Engineer: The target is small ribosomal subunit protein uS9: MERIHATGRRKKSIARLFISKGKSEININSKSFEEYFPTAVSQFKLLQPLNLTNNLDQYSININVVGGGVNGQVEAIRLALAKALCVLNEENRKILKPDGLLTRDSRNVERKKYGRKKARKKFQFSKR

The starting binder is a nanobody: EVQLVESGGGLVQAGGSLRLSCVASGITIEDRRLAWYRQPPGNERDWVATISSRSTKYADSVKGRFTVSRDNAKNTLYLQMNSLEPEDTATYYCWDYRNMIWGQGTLVTVSS

The predicted pose of the binder on its target:
């Protein structure tokens, strides 16, 4: 499988990434993604497309990101990842599109995940 | 069936040392990407250190004081913490990137 290139934009942030088969390494601007975004919240947010499609451990991913702040950059990268995963396997679109990960405006994604306070599912807790 | 169990936390005075352990079951830790995170009281969970097949990486706040390592025979990840400061007070978590799971955490309290 050859190298896949994708881009994502959010506000002033532009992310370009290259994804290929290999050891599961994710680098941003020549640093590991953990070094670049040291909070768990930012890290898990940017990994969301890989997590949803069960692809966390399969690819070498190199990212160049410019402009904007932390939130804009994370969202730009997240969009670029989602696009690349669809190129790798179009079936990923069925998983990623309903969660809004293929749109430049990710505000809907956060409202779906965090904005509803009343239980959409009362007491669907860990016992089940 | 995959489980991570952290231990070794406790109360220690500033300048002291602790070694945290994370025993894994259901996975083999050899060559696996694993990490330590910590959550200070009332704050977000922050990255501390990552070990991968050939490298270790550390947050700037712990470089030179903390060392991540693994013992493949015991299937255990370690975090050696030296020169502890009150700012290191947190619950420490072991993390497996592949399965996206945490352990239950172990509390480290560093007193002045």
């Amino acid at each position: 499988m050859e190298r896949i290139h994708a881009t994502g934009r959010r506000k002033k942030s532009i992310a370009r990434l290259f994804i290929s088969k290999g050891k599961s390494e994710i680098n941003i601007n020549s640093k590991s993604f953990e070094e670049y975004f040291p909070t768990a919240v930012s890290q898990f947010k940017l990994l969301q497309p890989l997590n949803l499609t069960n692809n966390l451990d399969q690819y070498s991913i190199n990212i160049n990101v410019v402009g904007g702040g932390v939130n804009g950059q994370v969202e730009a990268i997240r969009l670029a990842l989602a696009k690349a995963l669809c190129v790798l396997n179009e079936e990923n679109r069925k998983i990623l599109k309903p969660d809004g990960l293929l749109t430049r405006d990710s505000r809907n994604v956060e409202r779906k995940k965090y904005g509803r306070k009343k239980a959409r599912k009362k007491f669907q807790f860990s016992k089940r | 069936e995959v489980q991570l169990v952290e231990s070794g936390g406790g109360l220690v005075q500033a300048g002291g040392s602790l070694r945290l352990s994370c025993v894994a079951s259901g996975i083999t830790i050899e060559d696996r990407r694993l990490a330590w995170y910590r959550q200070p009281p009332g704050n977000e969970r922050d990255w501390v250190a990552t070990i991968s097949s050939r490298s270790t990486k550390y947050a700037d706040s712990v470089k030179g004081r903390f060392t991540v390592s693994r013992d493949n025979a015991k299937n255990t990840l370690y975090l050696q913490m030296n020169s502890l400061e009150p700012e290191d007070t947190a619950t420490y978590y072991c993390w497996d990137y592949r399965n996206m799971i945490w352990g239950q955490g172990t509390l480290v309290t560093v007193s002045s």

Where does it sit?

Analyst: On a site combining the target's acidic Glu25, Glu34, Glu35 and Asp57 with its nonpolar Phe33, Ala40, Phe44, Leu47 and Leu56. Numbering is sequential along each chain, without an antibody scheme. Every outcome here comes from scoring a predicted structure, and nothing is measured.

Engineer: What does the first trial, Arg33Ala/Ser53Pro/Lys57Ser/Tyr97Asn, do to the binder?

Analyst: It gives a large predicted loss. Binder Arg33 in CDR1 originally forms a salt bridge with target Glu34, while Tyr97 in CDR3 hydrogen-bonds to that glutamate and rests against target Phe33. The variant has no reliable pose, and no single mutation can be blamed.

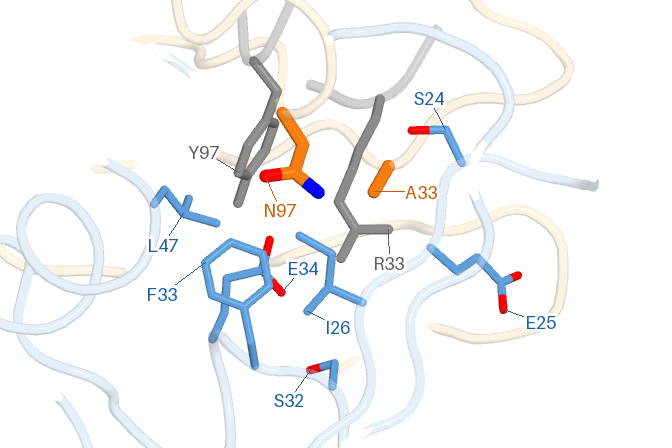
Tyr97Asn and Arg33Ala near target Phe33 and Glu34, with old side chains gray, new ones orange and target residues blue. Dashes in these pictures mark polar contacts in a single prediction; the text counts only contacts that most of the models share.

Engineer: And Tyr97Glu alone?

Analyst: It is predicted to be neutral. The tyrosine's contacts give way to a negative charge near target Glu34. That should be unfavorable, so the contacts don't explain the tolerance. The start remains our reference, the design each trial builds on.

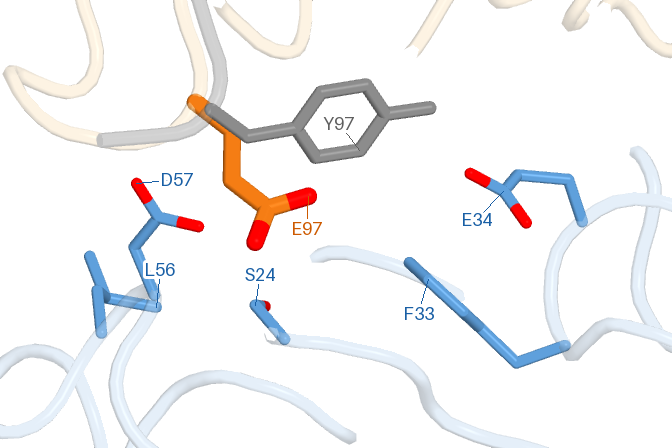
Tyr97Glu beside target Phe33 and Glu34.

Engineer: How does Arg33Ser/Lys57Asp fare?

Analyst: It is predicted to bind worse. In a different pose, binder Ser33 hydrogen-bonds to target Glu34 and Gln43, without the salt bridge. Binder position 57, in CDR2, moves from target Ser32 to Ala40 and Val41.

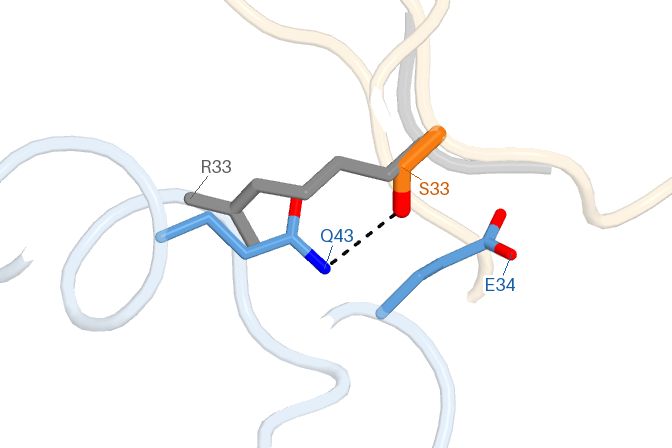
Arg33Ser with target Glu34 and Gln43, the old binder overlaid on the new pose.

Engineer: What about Asp31Leu/Thr50Asp/Ser52Phe/Ser53Asp?

Analyst: That is far inferior by the score. Of these binder residues, only Thr50 in CDR2 has a substantial contact in the reference, a hydrogen bond to target Glu34. Aspartate there may repel the glutamate, but the variant cannot be placed reliably.

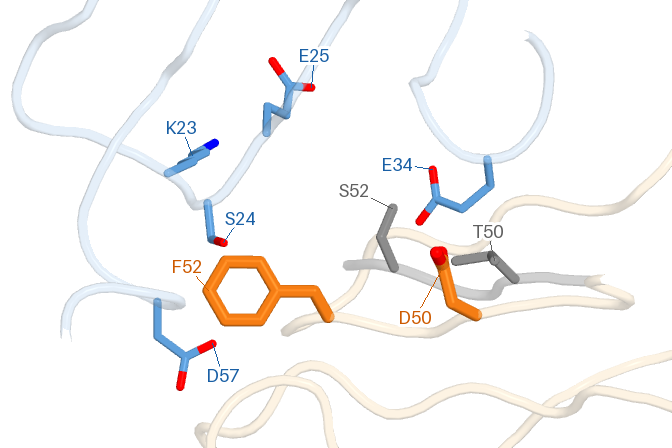
Ser52Phe and Thr50Asp near target Glu25 and Glu34.

Engineer: And Asp31Glu/Arg33Leu/Trp95Tyr/Arg98Asn?

Analyst: The set is predicted to be very harmful. It removes the binder arginines that pair with target Glu34 and Asp57, and shrinks the ring lying against target Phe44. No dependable pose emerges, and any of these changes could contribute.

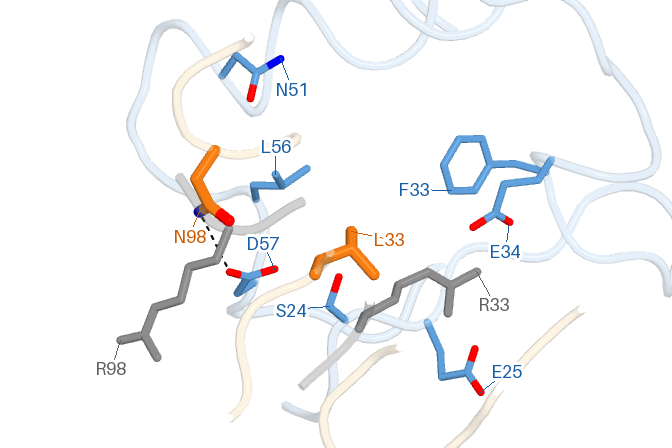
Arg33Leu and Arg98Asn near target Glu34 and Asp57.

Engineer: What comes of Lys57Gln/Tyr97Val?

Analyst: A predicted loss. Binder Gln57 only grazes target Ser32. Valine gives up the tyrosine's contacts with target Phe33 and Glu34 and scarcely reaches Leu47 and Leu56. Since glutamate is tolerated there, losing the ring is not a sufficient explanation.

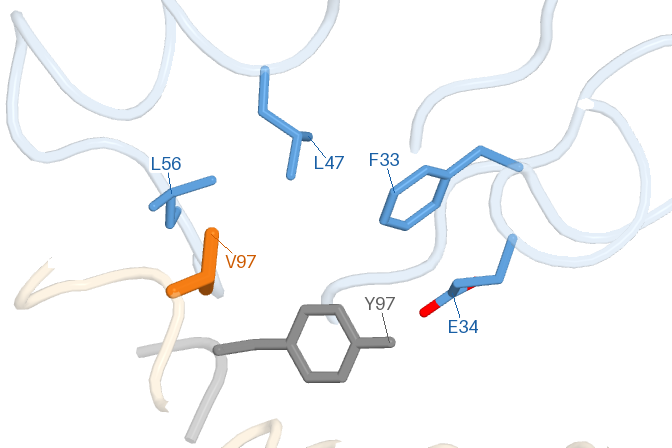
Tyr97Val among target Phe33, Glu34, Leu47 and Leu56.

Engineer: What about Arg33Asn by itself?

Analyst: It is predicted to be strongly deleterious, with no trustworthy pose. This isolates binder Arg33 as important in the starting design, probably because a short, neutral amide cannot replace its salt bridge to target Glu34.

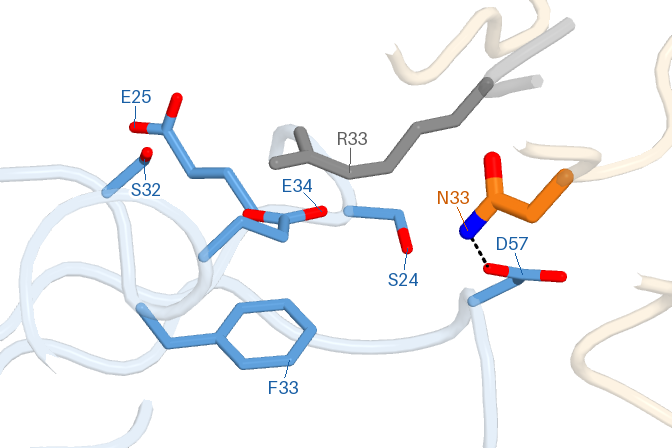
Arg33Asn near target Glu25, Glu34 and Asp57.

Engineer: And Arg33Lys/Thr50Glu?

Analyst: The pair is predicted to bind far worse. Both original residues contact target Glu34. Lysine keeps the positive charge, but glutamate replaces a hydrogen-bond donor with an acid. Repulsion is plausible, though the variant's placement is uncertain.

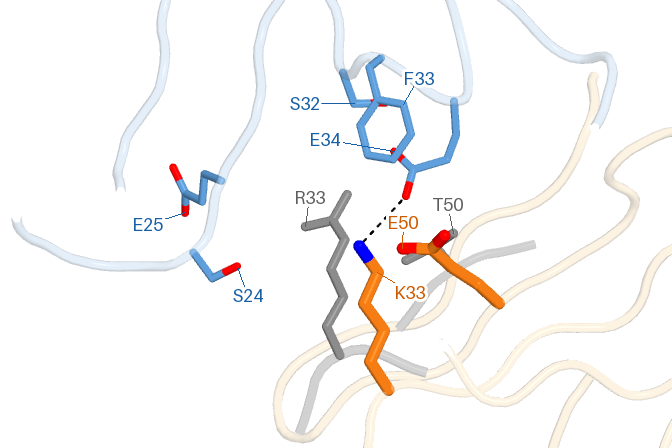
Arg33Lys and Thr50Glu near target Glu25 and Glu34.

Engineer: What does Tyr97Arg do?

Analyst: It is predicted to be beneficial and becomes the reference. Arginine keeps the packing against target Phe33, adds Leu56, and forms a salt bridge with Glu34 where tyrosine had a hydrogen bond. Its long stem and charged tip seem to suit this mixed surface. The pose shifts, and binder Arg33 leaves target Glu34 and hydrogen-bonds to the backbone of target Ser24.

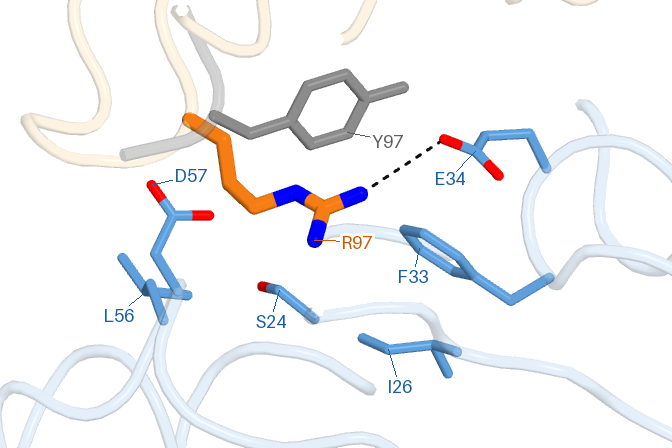
Tyr97Arg with target Phe33, Glu34 and Leu56.

Engineer: How does Thr50Val compare with that?

Analyst: It is far inferior by the score. Valine is about threonine's size but lacks the hydroxyl, so the hydrogen bond to target Glu34 disappears. That polar contact appears important, since the loss comes even though binder Arg33 regains its bridge to the same glutamate.

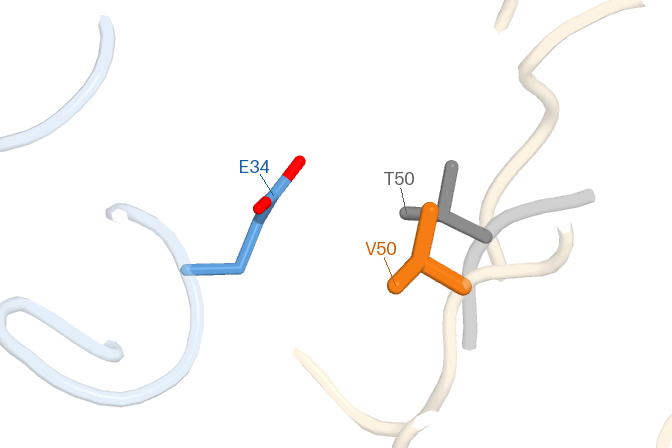
Thr50Val beside target Glu34.

Engineer: And Arg33Ala/Arg97Ala?

Analyst: A large predicted loss, leaving no credible pose. In the reference, binder Arg33 pairs with target Glu25 and Asp57, and binder Arg97 with target Glu34. Two alanines presumably leave this acidic patch short of positive partners.

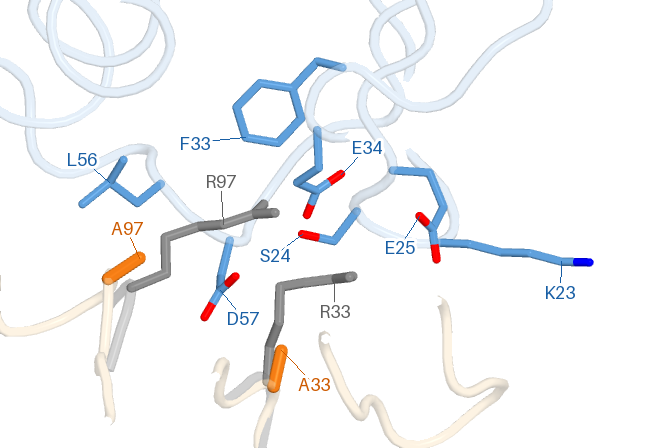
Arg97Ala and Arg33Ala overlaid on the earlier pose, near target Glu25, Glu34 and Asp57.

Engineer: What about Arg33Thr/Thr50Arg?

Analyst: This is predicted to bind better, and both mutations carry forward. Binder Thr33 only brushes target Ser24 and Asp57, but binder Arg50 turns the hydrogen bond with target Glu34 into a salt bridge. Arginine at 33 thus seems dispensable once positions 50 and 97 supply the charge, although neither mutation is tested alone.

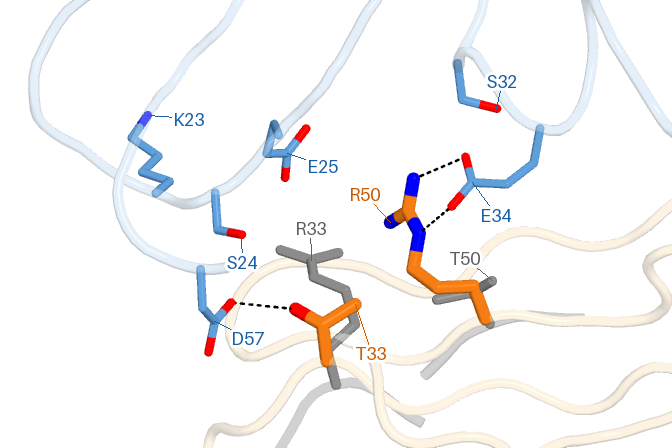
Arg33Thr and Thr50Arg with target Ser24, Glu34 and Asp57.

Engineer: What does Met100Phe do in CDR3?

Analyst: It is predicted to be harmless, and the reference stays. Both side chains lie against target Phe44, Asn51 and Leu56, suggesting that this patch accepts either large nonpolar residue.

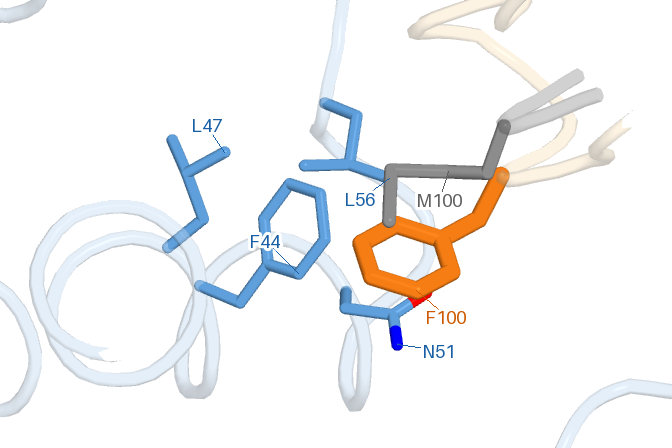
Met100Phe against target Phe44, Leu47, Asn51 and Leu56.

Engineer: And Arg54Gln/Lys57Ile/Asn99Ala/Met100Phe?

Analyst: A predicted gain, so all four enter the reference. In CDR2, binder position 54 moves from target Lys23 to Glu25, and binder Ile57 settles against target Glu34 and Glu35, where lysine made only glancing contacts. Binder Phe100 adds target Leu47, while position 99 has no steady contact before or after. Met100Phe alone is neutral, so the gain probably needs at least one of the others.

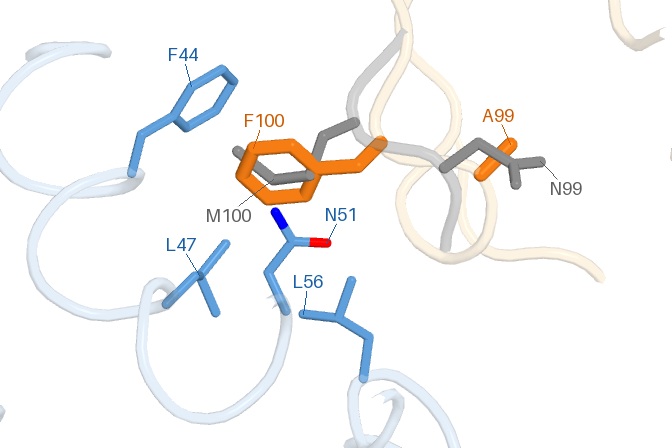
Met100Phe and Asn99Ala, with target Phe44, Leu47, Asn51 and Leu56.

Engineer: How does Ser53Arg/Arg98Asn fare?

Analyst: It is about level by the score and isn't kept. Binder position 53 stays out of steady contact. Binder Asn98 loses the salt bridge to target Asp57, but binder Arg97 picks one up, which may compensate.

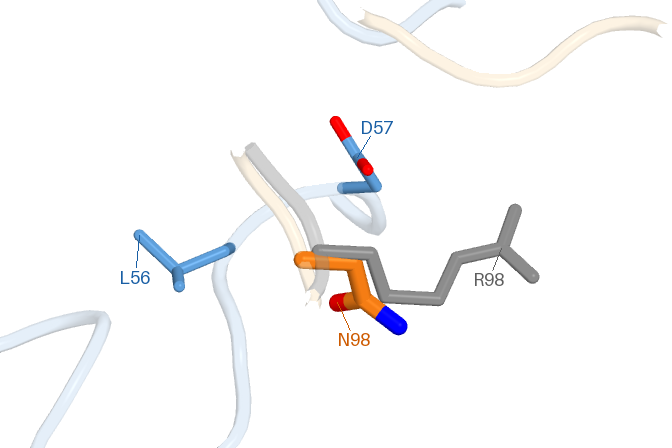
Arg98Asn beside target Leu56 and Asp57.

Engineer: What about Gln54Asp?

Analyst: It is predicted to be neutral, so glutamine stays. Where glutamine rests against target Glu25, aspartate forms a salt bridge with target Lys23 but sits near Glu25's negative charge. Attraction and repulsion may cancel.

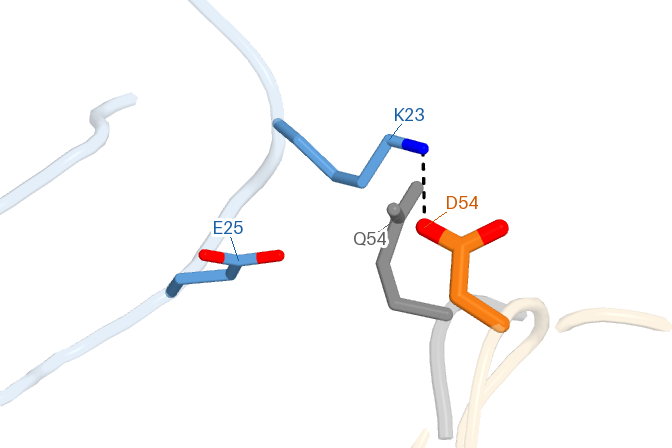
Gln54Asp with target Lys23 and Glu25.

Engineer: And Asp31Asn?

Analyst: It is predicted to bind about as well, leaving the reference unchanged. Neither residue at this CDR1 position makes lasting contact with the target.

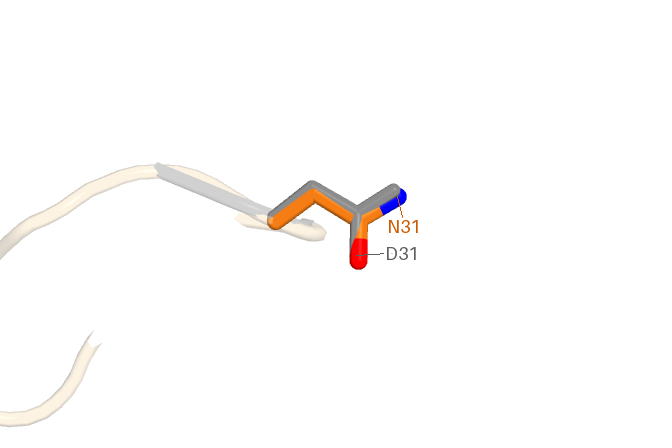
Asp31Asn, the old binder overlaid on the new pose, with no target residue close enough to draw.

Engineer: Which design is best overall?

Analyst: The one carrying Arg33Thr/Thr50Arg/Arg54Gln/Lys57Ile/Tyr97Arg/Asn99Ala/Met100Phe. It is predicted to bind far better than the start, with a confidently modelled interface. Its sequence is: EVQLVESGGGLVQAGGSLRLSCVASGITIEDRTLAWYRQPPGNERDWVARISSQSTIYADSVKGRFTVSRDNAKNTLYLQMNSLEPEDTATYYCWDRRAFIWGQGTLVTVSS

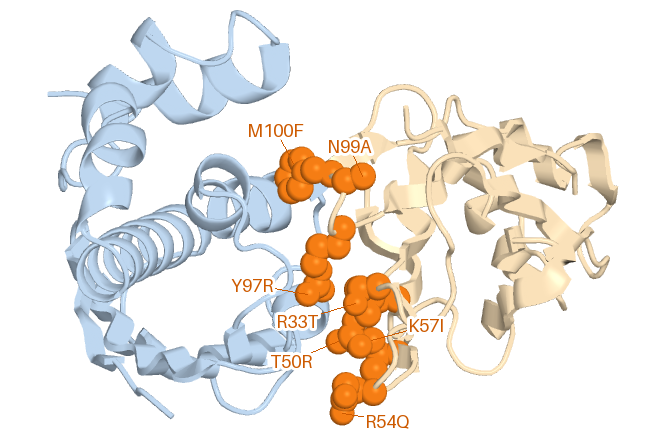
The final complex, with the target pale blue, the binder pale orange and side chains that differ from the start as orange spheres.

Engineer: So what does this target want from a binder?

Analyst: The predictions favor long, positive side chains around target Glu34, supplied here by binder Arg50 and Arg97. The latter also lies against target Phe33 and Leu56 and hydrogen-bonds to Ser24. Binder Arg98 pairs with target Asp57 but appears replaceable.

They also favor keeping large nonpolar residues over target Phe44 and its neighbors: binder Trp95, Trp102, and phenylalanine or methionine at 100. Binder Ile57 adds packing, though its own contribution isn't isolated. The framework's Tyr37, Arg45 and Trp47 hydrogen-bond to target Gln43, Ala40 and Pro38 respectively, the last two through the backbone, but no trial tests them.

The predictions argue against valine at binder position 50, probably against acids there too, and against removing binder Arg33 before other arginines serve the acidic patch. Binder positions 31, 53 and 54 look more forgiving.